Mutations in a nanobody designed against a bacterial ribonuclease P protein

The target was the ribonuclease P protein component of Francisella tularensis, with the sequence: NILDKSEIQQAFDSVENKLRTLHFTFLLAKRNIKDPGLCVILTKKYIKKATKRNLCRRIIKESFLLHKDLLDHKSLIVLSKKT

The starting nanobody, numbered sequentially along its chain, was: QVQLVESGGGSVQAGGSLRLSCAASGNIDSIYLMGWFRQAPGKEREGVAALIWETGTPYYADSVKGRFTVSLDNAKNTVYLQMNSLKPEDTALYYCAASEIDYTYRPFNRWMYDYWGQGTQVTVSA

All structures and outcomes were predicted in silico rather than measured, with binding judged by how a model scored the interface.

The first variant, Y103M in the nanobody's CDR3, scored below the starting design, which remained the working design. Y103 had rested against a hydrophobic patch formed by the target's helix residue F12 and strand residues I41 and L79. The variant could not be placed reliably on the target, but a thin, flexible methionine probably covered this patch less well than a ring.

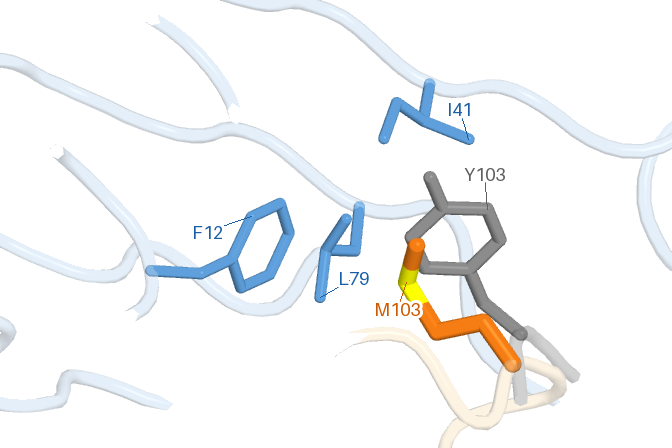
Y103M is shown with the old side chain in gray, the new one in orange, and target residues F12, I41 and L79 in blue. Only one of the repeated predictions is pictured each time, with dashes for its possible hydrogen bonds; the text counts only contacts that most of the models share.

With Y113K, also in CDR3, the modelled interface deteriorated sharply. Y113 had hydrogen-bonded to target K18 through its backbone, which lysine shares, so that contact did not explain the loss. No dependable complex emerged, and the ring may have been needed to support the shape of the loop.

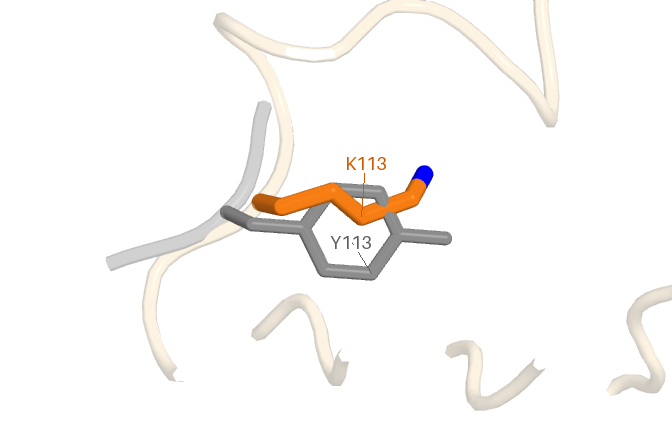
Y113K is shown with no target residue near enough to be drawn.

The CDR3 mutation W111L was predicted to impair binding severely. Tryptophan had lain along target V15, E16, N17 and K18, where a loop runs into a strand, hydrogen-bonding to the V15 backbone through its side chain and to K18 through its own backbone. The new binding mode was uncertain, but leucine lacks both the broad face and the hydrogen-bond donor of the indole ring.

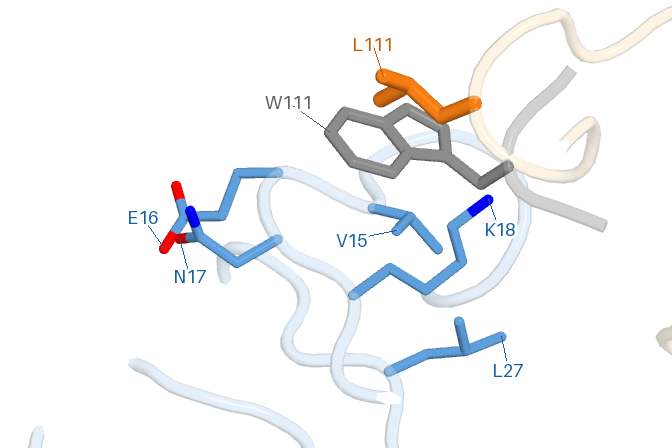
W111L is shown beside target V15, E16, N17, K18 and L27.

W111D, at the same position, scored far below the working design. Its geometry remained unresolved. Aspartate was presumably too short to span the target from V15 to K18, and it may also have brought a negative charge close to target E16.

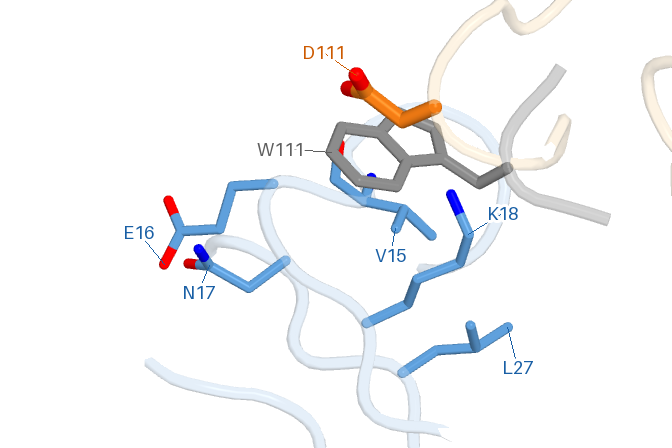
W111D is shown with target V15, E16, N17, K18 and L27.

The variant Y115K, at the end of CDR3, was predicted to bind more weakly. Y115 had only grazed target R20, and the lysine's contacts could not be established. So light a contact did not readily explain the result, and the ring may have had a structural role within the nanobody.

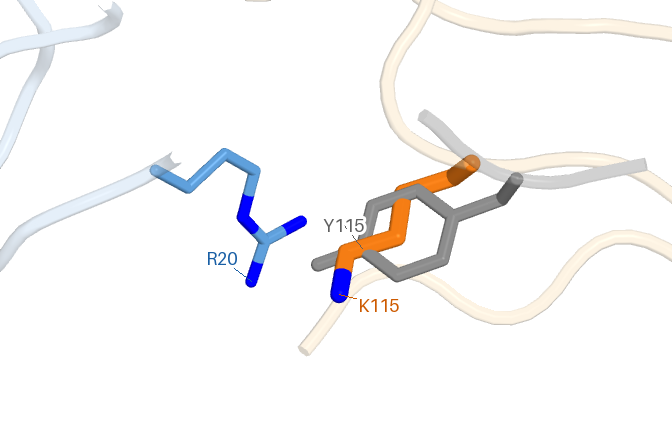
Y115K is shown next to target R20.

For D114G, one residue earlier, the predicted effect was strongly negative. D114 had formed salt bridges with K18 and R20 on a target strand and had also leaned against R20. Glycine offers neither the charge nor the packing, which could explain why no convincing complex was found.

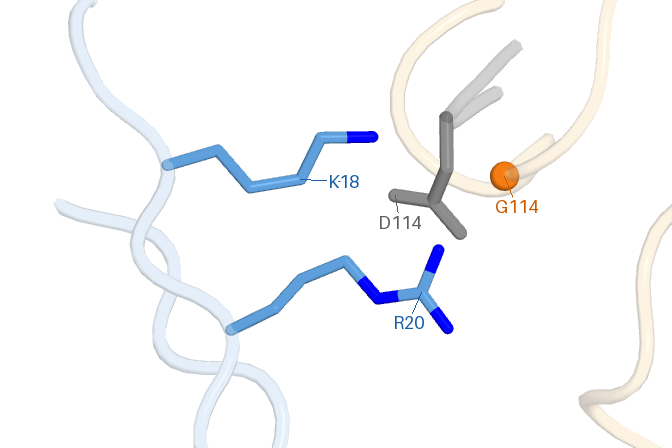
D114G is shown with target K18 and R20.

I101L, in CDR3, caused the modelled interface to deteriorate. Isoleucine had sat against the target's strand residues T25 and L79. Leucine is equal in size and similarly hydrophobic but branches farther from the backbone, so shape probably mattered, although the variant's placement was too uncertain to confirm this.

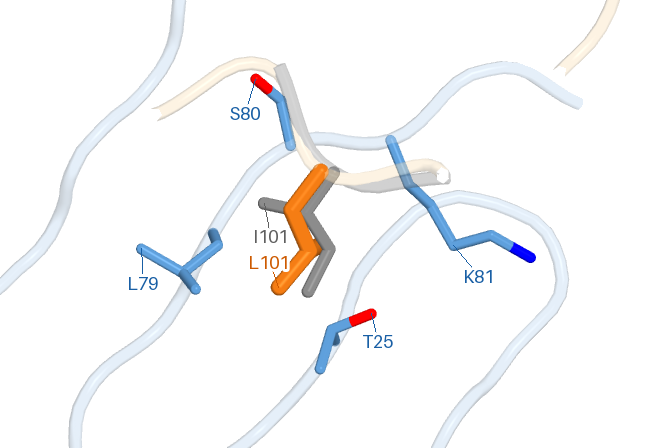
I101L is shown among target T25, L79, S80 and K81.

The CDR3 variant N109Y scored about level with the working design and was not carried forward. Tyrosine kept asparagine's hydrogen bond to the backbone of target F12 and added packing against that residue. Nearby, nanobody R106 gained a hydrogen bond to target Q9, while nanobody Y105 lost its own bond to Q9 and its packing against Q9 and F12. Gains and losses along this helix apparently cancelled.

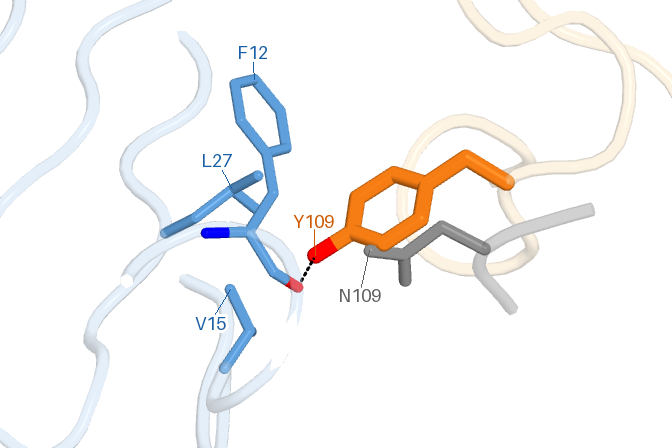
N109Y is shown with target F12, V15 and L27.

D114Y was predicted to impair binding greatly. Tyrosine could offer packing surface but could not replace the salt bridges to target K18 and R20, and the model settled on no clear arrangement. Since glycine and tyrosine both fared so poorly, the missing negative charge was the likeliest common cause.

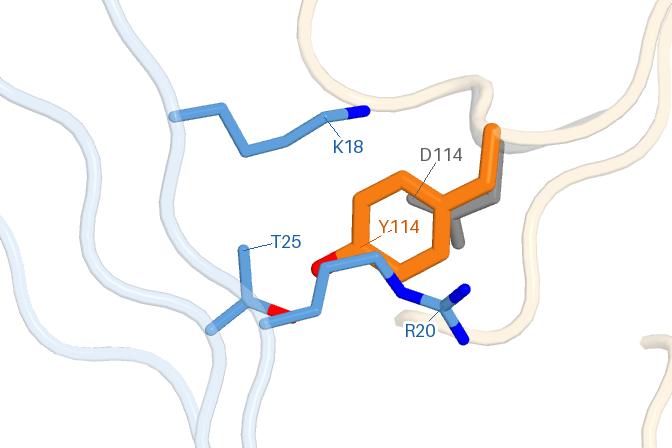
D114Y is laid onto the earlier design's pose, with target K18, R20 and T25.

For W111Y the predicted effect was negative, though less so than for leucine or aspartate. Its contacts could not be assigned with confidence. An aromatic ring may have preserved some packing along target V15 to K18, without matching the area of the indole or its hydrogen bond to the V15 backbone.

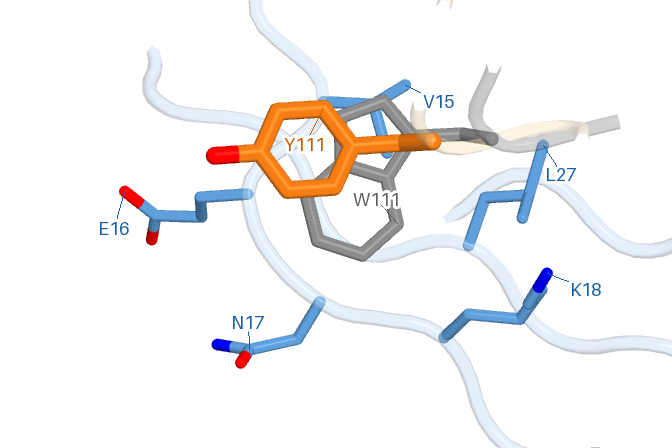
W111Y is shown alongside target V15, E16, N17, K18 and L27.

In CDR1, Y32K was predicted to impair binding. Y32 had made only glancing contact with K45 and Y46 in a target loop. No trustworthy structure was obtained, leaving repulsion from K45 and loss of the ring as possible explanations.

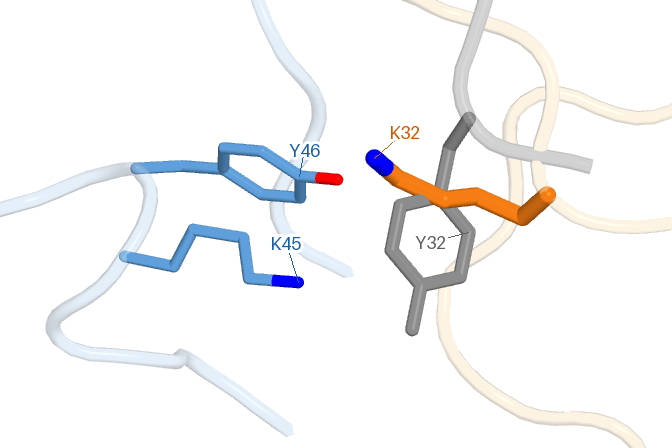
Y32K is shown with target K45 and Y46.

Y113D scored far below the working design and yielded no well-defined complex. Aspartate, like lysine, could in principle have kept the main-chain hydrogen bond to target K18. That opposite charges were both so costly pointed to the loss of the tyrosine itself, perhaps because it held this part of CDR3 in place.

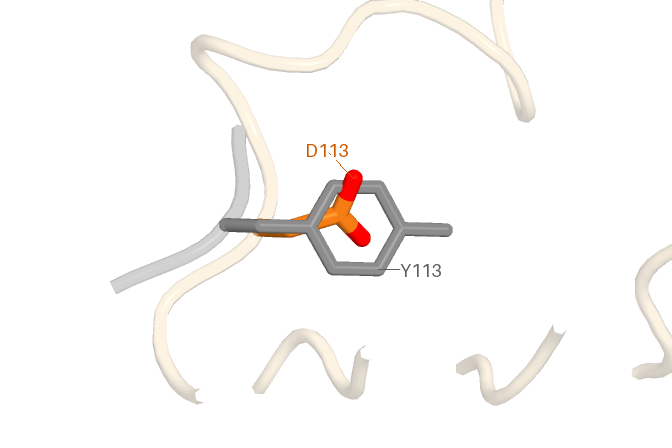
Y113D is shown with no target residue within drawing distance.

The Y103L variant was predicted to bind more weakly, and its orientation on the target was unclear. Leucine, like methionine, is hydrophobic enough for the patch of target F12, I41 and L79 that tyrosine had covered. The two results suggested that the patch also called for the reach or flat face of an aromatic ring.

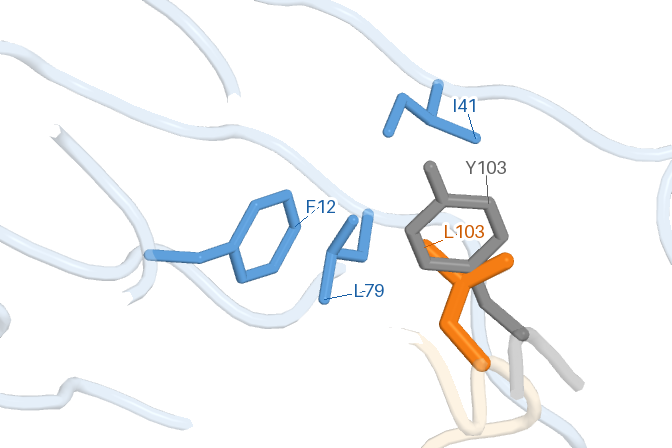
Y103L is shown against target F12, I41 and L79.

Y32F left the modelled interface essentially unchanged, and the working design kept its tyrosine. Phenylalanine brushed target K45 and Y46 just as tyrosine had. The hydroxyl therefore seemed dispensable, and the comparison with lysine suggested that an uncharged ring suited this position.

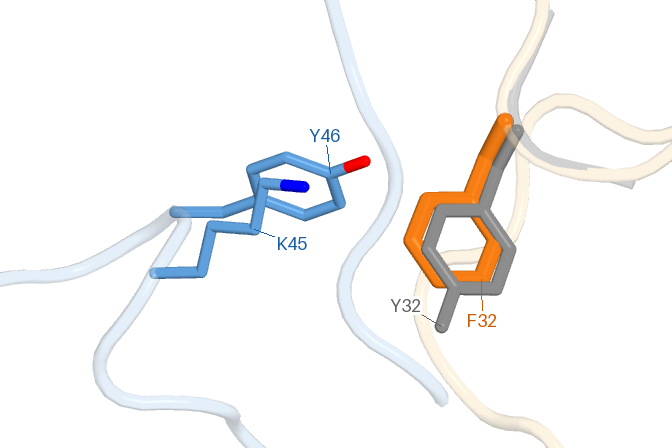
Y32F is shown beside target K45 and Y46.

With Y115A the modelled interface deteriorated. The tyrosine's marginal contact with target R20 again offered little explanation, and the alanine's surroundings could not be determined. Because a small neutral residue also fell short, losing the ring seemed a better account of both variants than the charge of lysine.

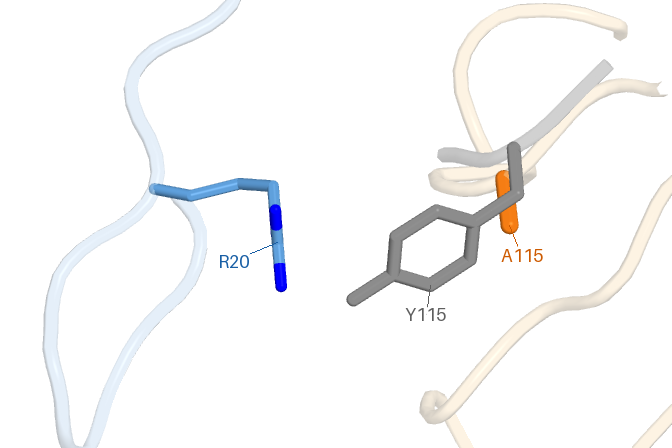
Y115A is shown near target R20.

E100Q, in CDR3, was predicted to improve binding and became the working design. Glutamate had formed salt bridges with target R20 and K81 and a hydrogen bond between its backbone and that of target K82. Glutamine made none of these, and its backbone bonded instead to target Y46. The contacts did not explain why giving up salt bridges helped. Possibly a neutral amide was easier to bury, or let the loop settle differently.

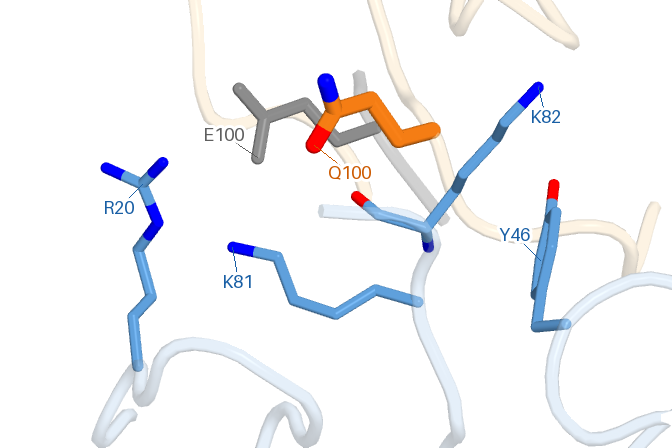
E100Q is shown with target R20, Y46, K81 and K82.

I101V, made on top of E100Q, scored below the working design and was dropped. Valine still lay against target L79 but no longer against T25. Nanobody D102 gained a hydrogen bond and packing with target T43, while Q100 lost its backbone bond to target Y46. Together with the leucine result, this suggested that the site needed both the length and the early branching of isoleucine.

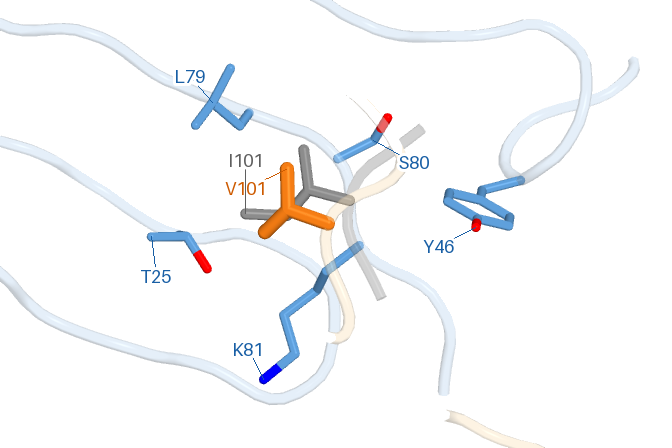
I101V is shown among target T25, Y46, L79, S80 and K81.

For M112L, in CDR3, the predicted effect was positive, and the mutation joined E100Q in the working design. Methionine had pressed against target L79, whereas leucine only skimmed L79 and F12. Elsewhere, nanobody Y103 regained packing against L79, R106 gained a hydrogen bond to target Q9, and Q100 traded its backbone bond to target Y46 for a side-chain bond to the backbone of target K82. Nanobody Y105 lost its packing against Q9 and F12. The benefit was probably indirect, with the shorter leucine leaving room for Y103 on the hydrophobic patch.

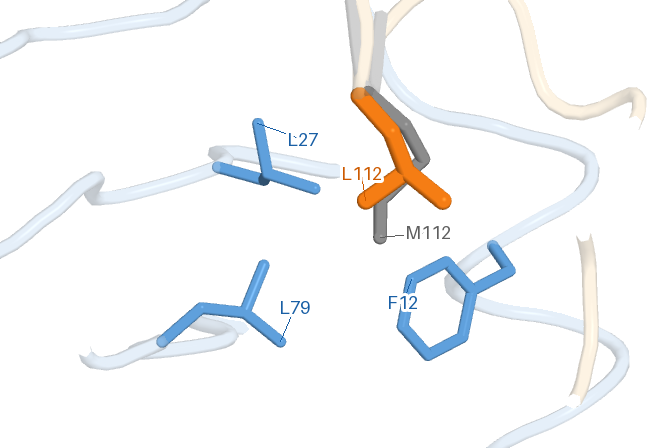
M112L is shown with target F12, L27 and L79.

The CDR3 variant D102V was predicted to bind more tightly and was carried forward. Aspartate had rested only against target Y46. Valine nestled among the target's loop residues T43, Y46, K81 and K82, and its backbone hydrogen-bonded to that of target S80. Nanobody Y32 also gained packing against K82, and E54 in CDR2 gained a hydrogen bond to Y46, although the Q100 side chain lost its bond to the K82 backbone. Despite the nearby positive charges, the site apparently preferred a compact nonpolar residue that could meet the tyrosine ring and the hydrocarbon stems of the lysines. Valine's preference for an extended backbone may also have encouraged the pairing with S80.

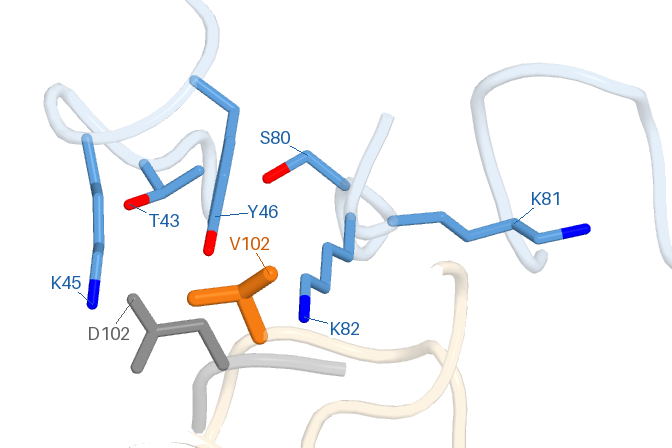
D102V is shown among target T43, K45, Y46, S80, K81 and K82.

The best design overall combined E100Q, D102V and M112L. It scored far above the starting nanobody, and its interface was predicted with confidence. Its sequence was: QVQLVESGGGSVQAGGSLRLSCAASGNIDSIYLMGWFRQAPGKEREGVAALIWETGTPYYADSVKGRFTVSLDNAKNTVYLQMNSLKPEDTALYYCAASQIVYTYRPFNRWLYDYWGQGTQVTVSA

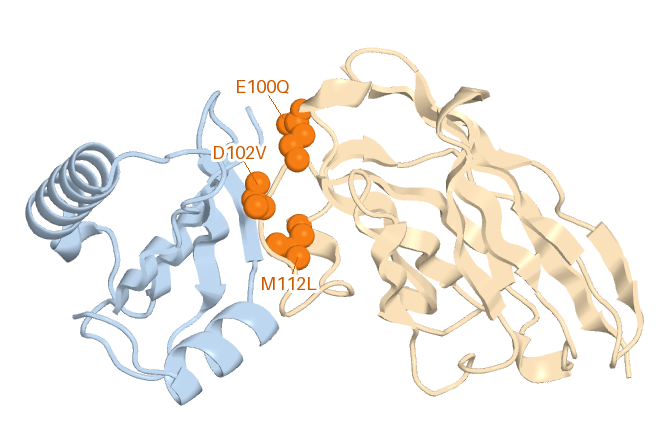
The final complex is shown with the target in pale blue, the nanobody in pale orange, and the side chains introduced by E100Q, D102V and M112L as orange spheres.

Taken together, the predictions favored an interface carried mainly by CDR3. They called for tryptophan at nanobody position 111 along target V15 to K18, aspartate at 114 against target K18 and R20, tyrosine at 103 on target F12, I41 and L79, and isoleucine at 101 against target T25 and L79. Around these, they preferred neutral glutamine at 100, compact nonpolar valine at 102, and leucine over methionine at 112. Phenylalanine at 32 and tyrosine at 109 were tolerated without gain. The predictions argued against shrinking or reshaping the residues at 101, 103 and 111, removing the charge at 114, and giving up the rings at 32, 113 and 115, even where these made little contact with the target. Although the site was rich in basic residues, acidic side chains were not favored everywhere: the one at 114 appeared essential, while positions 100 and 102 scored better with uncharged replacements.